Target, L-rhamnose mutarotase from Clostridia: MTRRFCQRAWLKPEKVDEYRRLHANAWPGVLRTIEECNLRNYRIHLLDTLVVSTFEYVGEDYEADMRRMEADPVTQDWWTHTKPCFLRHDEGIYYEDMEEIFRFDGGDAV

Starting antibody Fv, with the heavy (HC) and light (LC) chains each numbered sequentially: VH: QVQLVQSGAEVKKPGSSVKVSCKASGYAFDFYDQHWVRQAPGQGLEWIGVIDDLDGELAYNQKFKGRATITADKSTSTAYMELSSLRSEDTAVYYCARKGDFWFFPDLSQMVWGQGTLVTVSS VL: QIQLTQSPSSLSASVGDRVTITCSASSSVSADYWYQQKPGKAPKAWIYKASIRESGVPSRFSGSGSGTDYTLTISSLQPEDFATYYCQQNHSIRRTFGGGTKVEIK

Predicted structure:
Amino acid sequence: MTRRFCQRAWLKPEKVDEYRRLHANAWPGVLRTIEECNLRNYRIHLLDTLVVSTFEYVGEDYEADMRRMEADPVTQDWWTHTKPCFLRHDEGIYYEDMEEIFRFDGGDAV
Amino acid sequence: QVQLVQSGAEVKKPGSSVKVSCKASGYAFDFYDQHWVRQAPGQGLEWIGVIDDLDGELAYNQKFKGRATITADKSTSTAYMELSSLRSEDTAVYYCARKGDFWFFPDLSQMVWGQGTLVTVSS
Amino acid sequence: QIQLTQSPSSLSASVGDRVTITCSASSSVSADYWYQQKPGKAPKAWIYKASIRESGVPSRFSGSGSGTDYTLTISSLQPEDFATYYCQQNHSIRRTFGGGTKVEIK
């Protein structure tokens, strides 16, 4: 049931500070929608202009939940600020899934 | 339900222009790219260009640069492609297609196509 | 510019045959997409991210590949698989298509 995601993207160099500021002050309505759409353990890592995002999906209908997130007006407004921070079009693809090449979940000691 | 509904078929004379519309519904228009692709009779798919519906960033196939104009109207969720100085070899079915690359929707990033608009250029 | 070379351009095969279509890119791509098109219809998304079937695509279809070389395989060809198949790269904004492979049933 839990699906794990790891994605990478590239920021415009001049937008790195803005991207950091946005996520230091993520809007309560955006966080609420993330939770309501069954995303968990959401992390964003940044090195230079490289962004790596990880999260888990714990719901039952991924497509329905993601369409609900897309339809949320607060999330849409949030995206008008975050989307322009990324390299787009001729400079690269916004996001790409990264292949999981190793997993160790540990033993069940109990 | 993602839908792209295009304007109807057109018959045009050489040297004129055509503007094809593509009305989108069922998704957040501003956060997807609108592509235009054509297919001449019996031929393969040929990419014309793309617009980012949020801020109007554009790219064109060099073959069409100077003749193709792609625009979008956020208030109506409609994309347009205008092709000028038409020639008989521009006779084709013209498709709009939505492509998402937004980071929460990797499984929803495939192109979704409109029904196509036949443009016939004849003397 | 990324150029996609599909092979073969056409093929004829019998029901039940295994069919393999190749797509070679002139440079490394980030993902490879496949579309099915039947005469008179718009293309349909078929495979994305090189190997993931679109909803409703039969399990006899599989995709594989990375870097510059990609394949679409139909493990047991069926009459409804008569169509033209196109590969597409998504690495560059200039969305390029392969020339297509027309699959005909003998």

All structures described here were modeled, and the binding outcomes drawn from them are predictions rather than measurements.

## Trial 1

HC D52Y/P106L was expected to reduce affinity relative to the starting design, which remained the baseline. In CDR-H2, HC D52 had formed salt bridges with target K83 and R88 and a hydrogen bond to Y94, whereas tyrosine only packed against R88. The new CDR-H3 leucine reached target M66 and W79 in a shifted pose, but this probably could not offset the lost charge pairing.

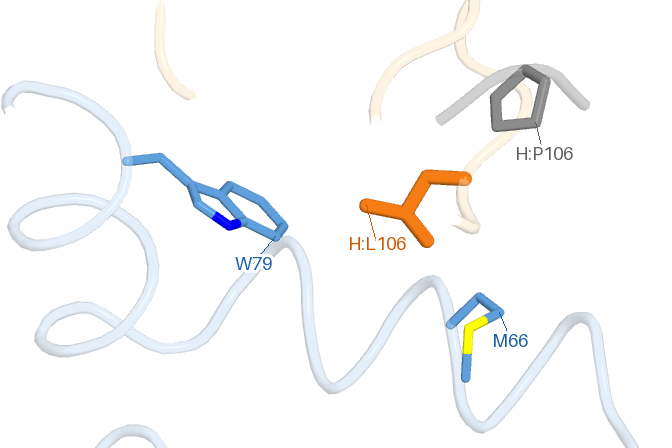
HC P106L beside target M66 and W79, with the old binder overlaid on the new pose, the old side chain gray, the new one orange and target residues blue. Each close-up shows one of several predicted models, with close polar atoms joined by dashes; only those that persist from model to model count as bonds in the text.

## Trial 2

With HC D52W/R98E, computed binding went down. The swaps removed both the aspartate that paired with target K83 and R88 and a CDR-H3 positive charge lying close to target R67. The variant could not be placed reliably, so any benefit from relieving that repulsion remained unknown.

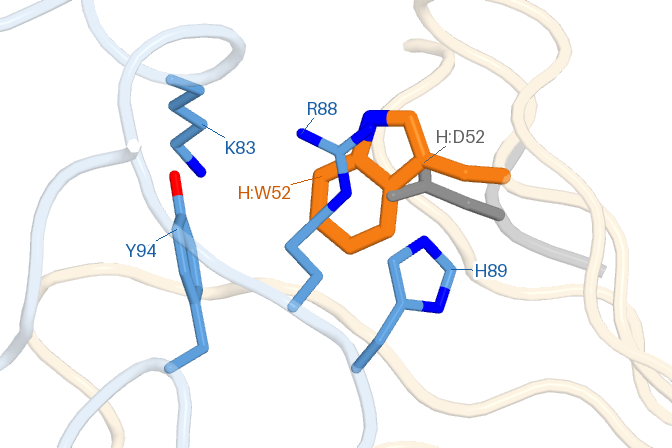
HC D52W with target K83, R88, H89 and Y94.

## Trial 3

HC F31G/F105N was predicted to be severely damaging. HC F31 in CDR-H1 had rested against target Q76, W79 and T80, and HC F105 in CDR-H3 against M66 and W79. No dependable model of the complex emerged, but neither glycine nor asparagine seemed likely to replace the rings' broad nonpolar surface.

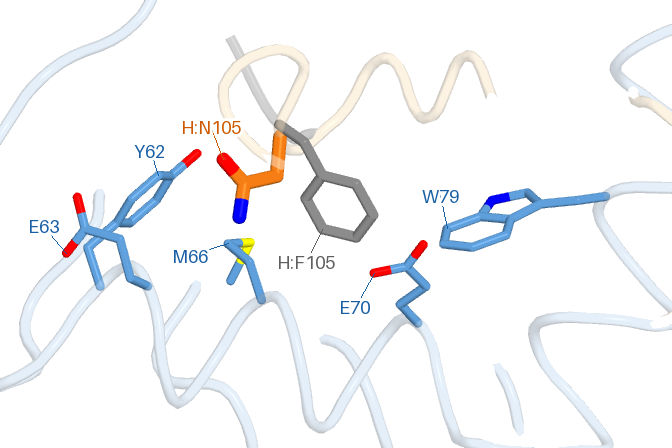
HC F105N with target Y62, E63, M66, E70 and W79.

## Trial 4

The variant carrying HC D101N and LC S30Y was expected to be a stronger binder and became the baseline. In CDR-H3, HC D101 had only grazed target Y94. The neutral asparagine hydrogen-bonded to target K83, packed against R88 and Y94, and made a backbone-to-backbone hydrogen bond with Y94. In CDR-L1, tyrosine reached target D90, whereas serine had merely brushed E96. The pose also moved, pairing HC D33 with target R88, and neither swap could be credited alone.

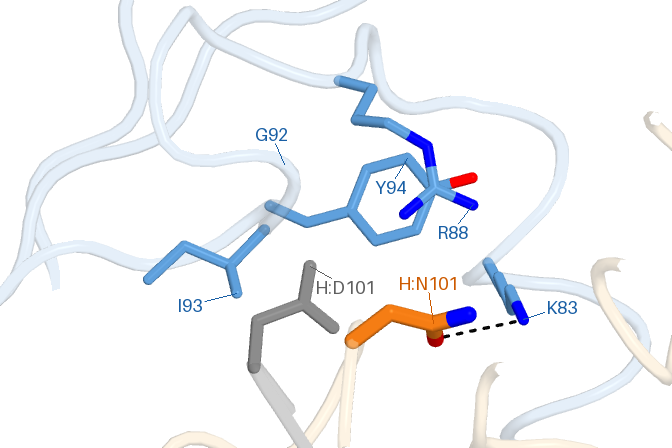
HC D101N among target K83, R88, G92, I93 and Y94.

## Trial 5

Computed binding fell after HC F105L/Q110D, both in CDR-H3. HC F105 had lain against target F55, Y62 and M66, but leucine retained only M66, suggesting that the ring suited those aromatic neighbors better. HC position 110 made no stable contact either way. As the binder shifted, HC A28 also left target E70 and Q76.

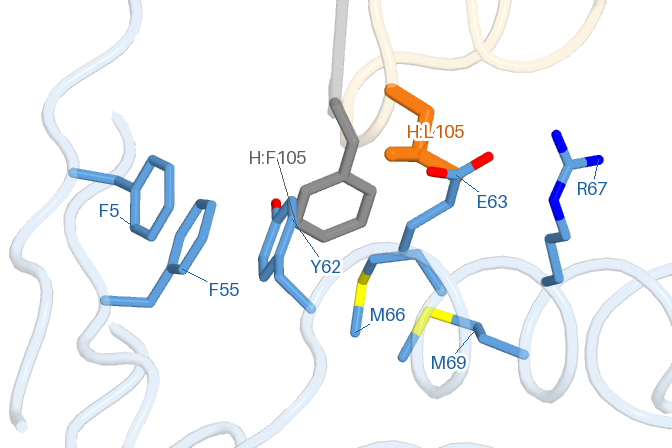
HC F105L with nearby target residues, including F55, Y62 and M66.

## Trial 6

HC P106S/Q110D was expected to give a weaker binder. HC P106 had touched target D97, while neither replacement engaged the target consistently. Proline restricts the backbone, so serine may have loosened CDR-H3, in keeping with the loss of a backbone hydrogen bond from HC F104 to target Q7.

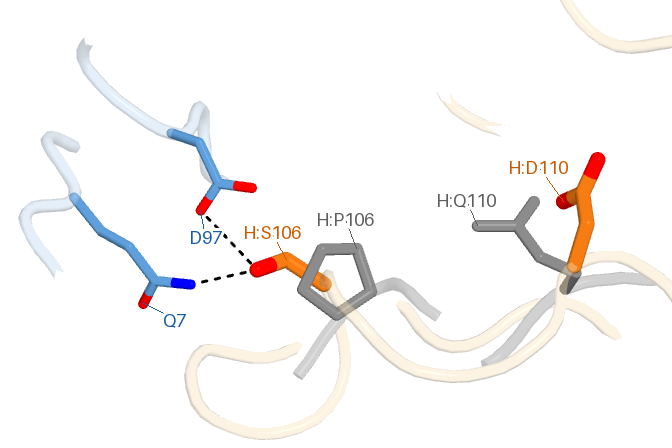
HC P106S/Q110D with target Q7 and D97.

## Trial 7

HC A28F/F102L/Q110D was expected to enhance affinity, and all three swaps entered the baseline. In CDR-H1, HC F28 gave up alanine's backbone hydrogen bond to target E70 but extended its packing from E70 and Q76 to A71. In CDR-H3, HC F102 had contacted target W79, T82, K83, F86, Y94 and Y95, of which leucine kept only W79. HC D110 made marginal contact with target R67.

The pose changed, bringing HC Y32 into a hydrogen bond with target R67 and HC D55 into a salt bridge with R88, while HC D33 released R88. The smaller leucine may have allowed this reseating, although no swap was isolated.

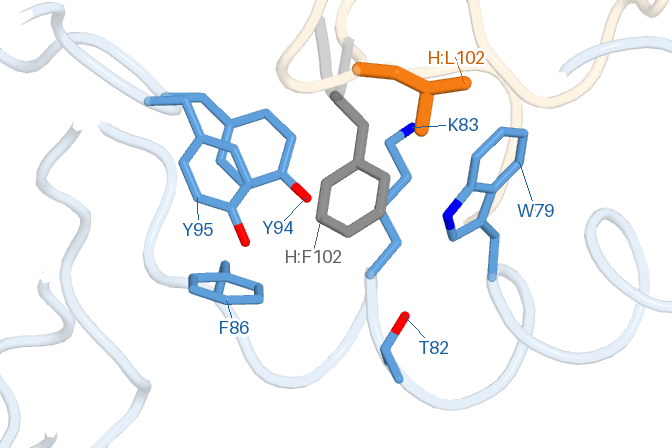
HC F102L with target W79, T82, K83, F86, Y94 and Y95.

## Trial 8

HC E57W/N101L sent computed binding sharply down. In CDR-H2, tryptophan preserved packing against target R88 but not the glutamate's salt bridges to K12 and R88. Leucine lost the hydrogen bond from HC N101 to target K83 and the contact with Y94. Hydrophobic side chains appeared ill suited to this basic patch, and the pose shifted as well.

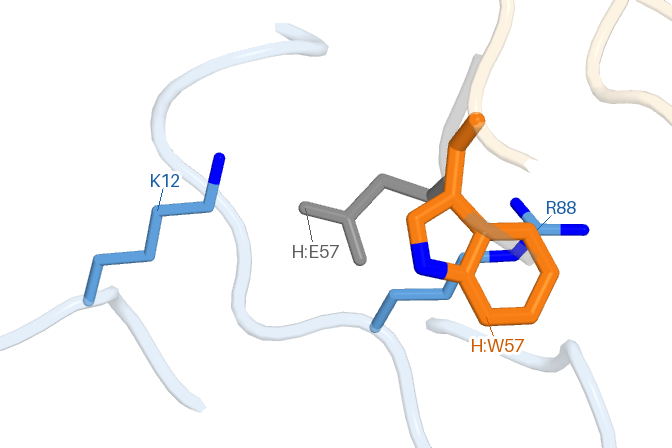
HC E57W beside target K12 and R88.

## Trial 9

Together, HC W103F and LC S92K were predicted to be advantageous and were carried into the baseline. In CDR-H3, phenylalanine kept the tryptophan's backbone hydrogen bond to target Q7 and its packing against L39, F55, M66, M69 and Y95, so a smaller ring apparently sufficed for this hydrophobic pocket. In CDR-L3, lysine lay against target I93, whereas serine had only skimmed G92. HC F104 also gained contact with target E70. Either swap could have supplied the benefit.

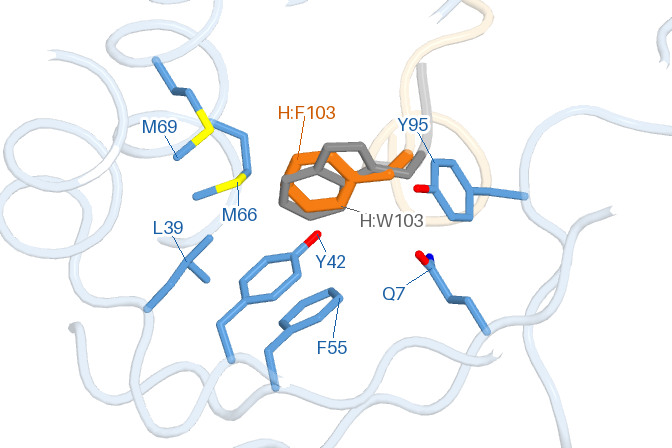
HC W103F among target Q7, L39, Y42, F55, M66, M69 and Y95.

## Trial 10

HC Y32H/F104R/D110E was expected to reduce affinity greatly. Histidine in CDR-H1 lost the tyrosine's hydrogen bonds to target R67 and E70. HC F104 had packed against target Y62, M66, E70 and W79; in an altered pose, arginine hydrogen-bonded to Q7 and Y42 and lay against W79 and Y95. Placing a charge in these largely nonpolar surroundings may have cost more than the new bonds returned. HC E110 found no lasting partner.

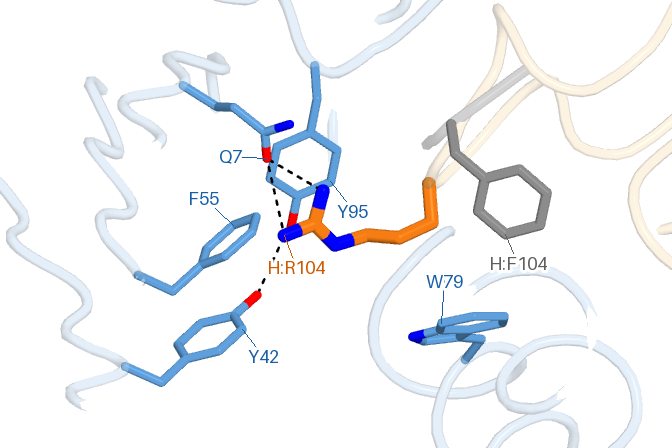
HC F104R with target Q7, Y42, F55, W79 and Y95, the old binder superposed on the new pose.

## Trial 11

The HC L102F/D107L variant was expected to be a much weaker binder. The restored phenylalanine reached beyond target W79 to T82, K83, F86, Y94 and Y95. Replacing HC D107 in CDR-H3 removed a like charge near target D97, but also the contact with F5. Meanwhile, HC F28 slipped off target E70 and A71, and HC Y32 lost its bond to R67, which may have outweighed the added packing.

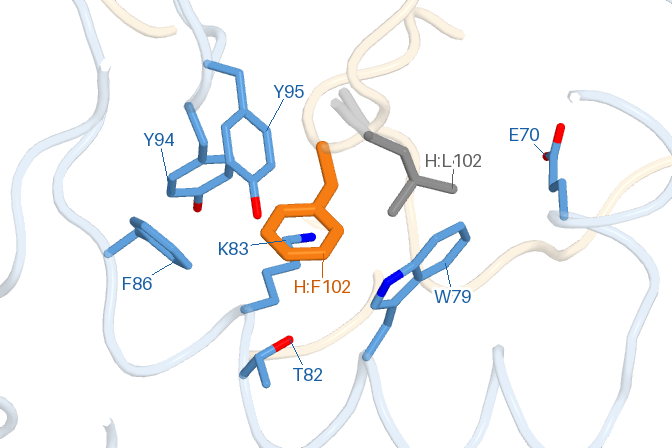
HC L102F with target E70, W79, T82, K83, F86, Y94 and Y95.

## Trial 12

With HC L102F and LC Y30R/H91Y, computed binding dropped steeply. LC Y30 had only fleeting contact with target E96 in this baseline, whereas arginine formed salt bridges with E91 and E96, though close to the positive R8. LC Y91 added a CDR-L3 contact with target E91, and HC F102 regained most of its earlier partners. These gains apparently did not compensate for a shift that again cost HC F28 and Y32 contacts on the target helix.

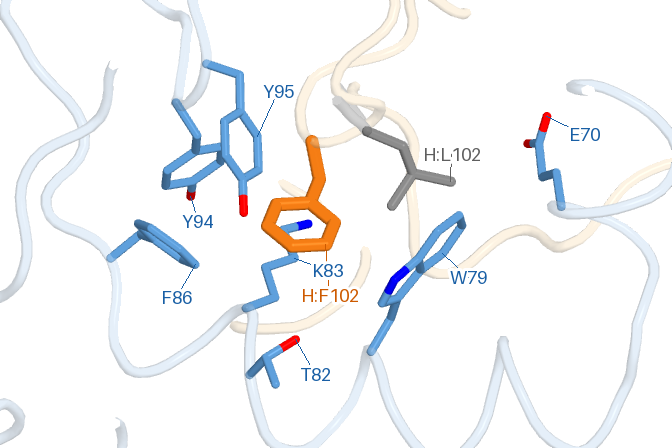
HC L102F and surrounding target residues, including W79, K83, F86 and Y94.

## Trial 13

HC F31Y with LC Y30K was predicted to be highly damaging. HC Y31 kept target W79 but lost Q76, and LC K30 merely traded a glancing contact with target E96 for one with D90. These small local changes explained little. However, HC F28 left target E70 and A71 and HC Y32 released R67, showing that such losses could occur with HC L102 still in place.

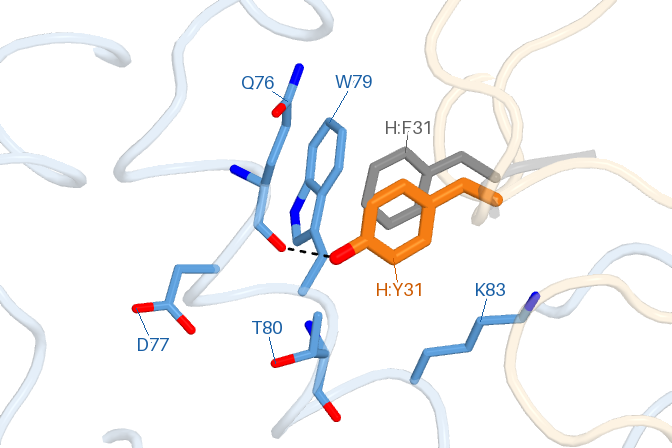
HC F31Y near target Q76, D77, W79, T80 and K83.

## Trial 14

Combining HC L102F with LC E54V/I93L was expected to reduce affinity substantially. HC F102 again extended to target K83, F86, Y94 and Y95, while HC F28 and Y32 lost the same helix contacts. In CDR-L3, leucine met target R88 instead of isoleucine's partner H89, and LC position 54 in CDR-L2 stayed disengaged. The recurring pattern cast suspicion on HC L102F, although it was never tested alone.

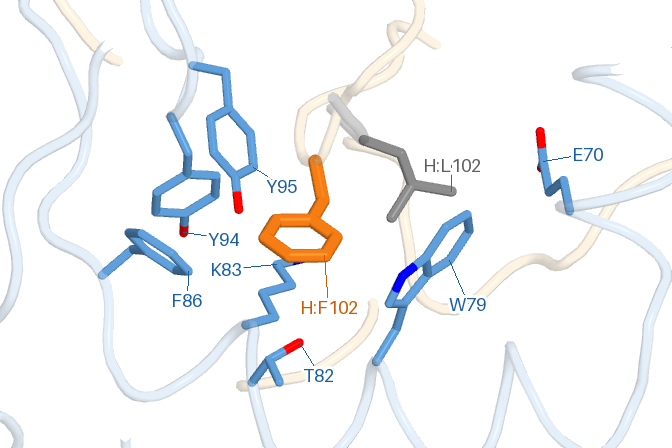
HC L102F shown against target residues including E70, W79, F86 and Y95.

## Trial 15

Computed binding went far down with HC D30L/D107L. HC position 30 in CDR-H1 kept its hydrogen bond to target K83, which depended on the backbone. HC L107 packed against target Y62 and E63, whereas aspartate had sat by F5 and D97. Any relief of repulsion seemed to be outweighed by the accompanying movement, which separated HC F28 from target E70 and A71 and broke the bond between HC Y32 and R67 of the target.

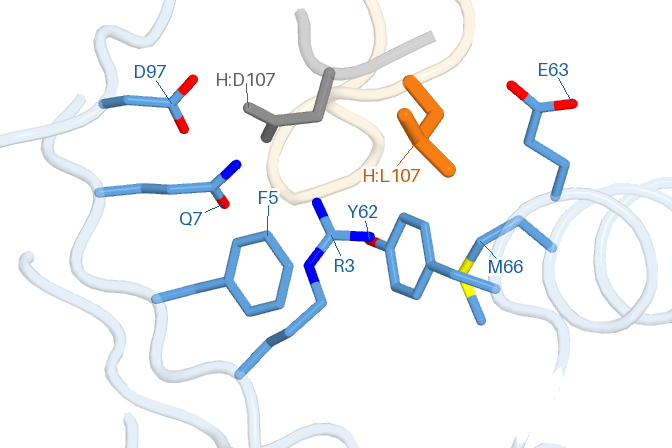
HC D107L with target residues including F5, Y62, E63 and D97.

## Trial 16

HC F31Y/D55G plus LC I93L was expected to yield a far weaker binder. Glycine removed a CDR-H2 salt bridge to target R88. HC Y31 kept target W79 but exchanged Q76 for K83, and LC L93 contacted R88 in place of H89. HC F28 gained target W79 and a backbone bond to E70 but lost A71, while HC Y32 released R67. Both the missing charge pair and the altered pose plausibly contributed.

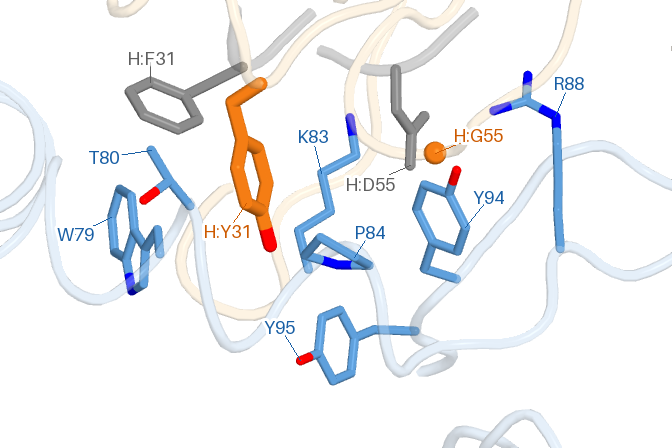
HC F31Y/D55G with target W79, T80, K83, P84, R88, Y94 and Y95.

## What the predictions favored

The best design came from trial 9. It carried HC A28F/D101N/F102L/W103F/Q110D and LC S30Y/S92K and was expected to be a much stronger binder than the start.

Its sequence was: VH: QVQLVQSGAEVKKPGSSVKVSCKASGYFFDFYDQHWVRQAPGQGLEWIGVIDDLDGELAYNQKFKGRATITADKSTSTAYMELSSLRSEDTAVYYCARKGNLFFFPDLSDMVWGQGTLVTVSS VL: QIQLTQSPSSLSASVGDRVTITCSASSSVYADYWYQQKPGKAPKAWIYKASIRESGVPSRFSGSGSGTDYTLTISSLQPEDFATYYCQQNHKIRRTFGGGTKVEIK

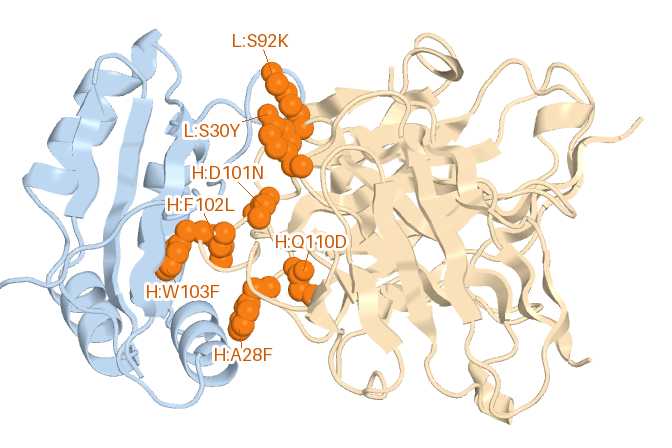
The whole final complex, with the target pale blue, the binder pale orange and side chains that differ from the start as orange spheres.

The predictions favored a hydrophobic CDR-H3 against the target surface around F55, Y62, M66 and W79, with leucine at HC 102 and phenylalanines at HC 103 and 104. Around this core, they favored acidic HC D52, D55 and E57 facing target K12, K83 and R88, and the amide of HC N101 bonded to K83. Aromatic HC F28, F31 and Y32 covered the target's helical surface from R67 to W79. At the edge, LC K49 and R94 paired with target D97 and D90, while LC K92 and I93 added packing.

The predictions argued against removing the CDR-H2 acids, putting a charge at HC 104, or replacing HC F31, F105, P106 or D107, although each of these swaps came with others. Extra local contacts were a poor guide on their own: every variant that lost part of the HC F28 packing together with the bond from HC Y32 to target R67 was predicted to bind far more weakly.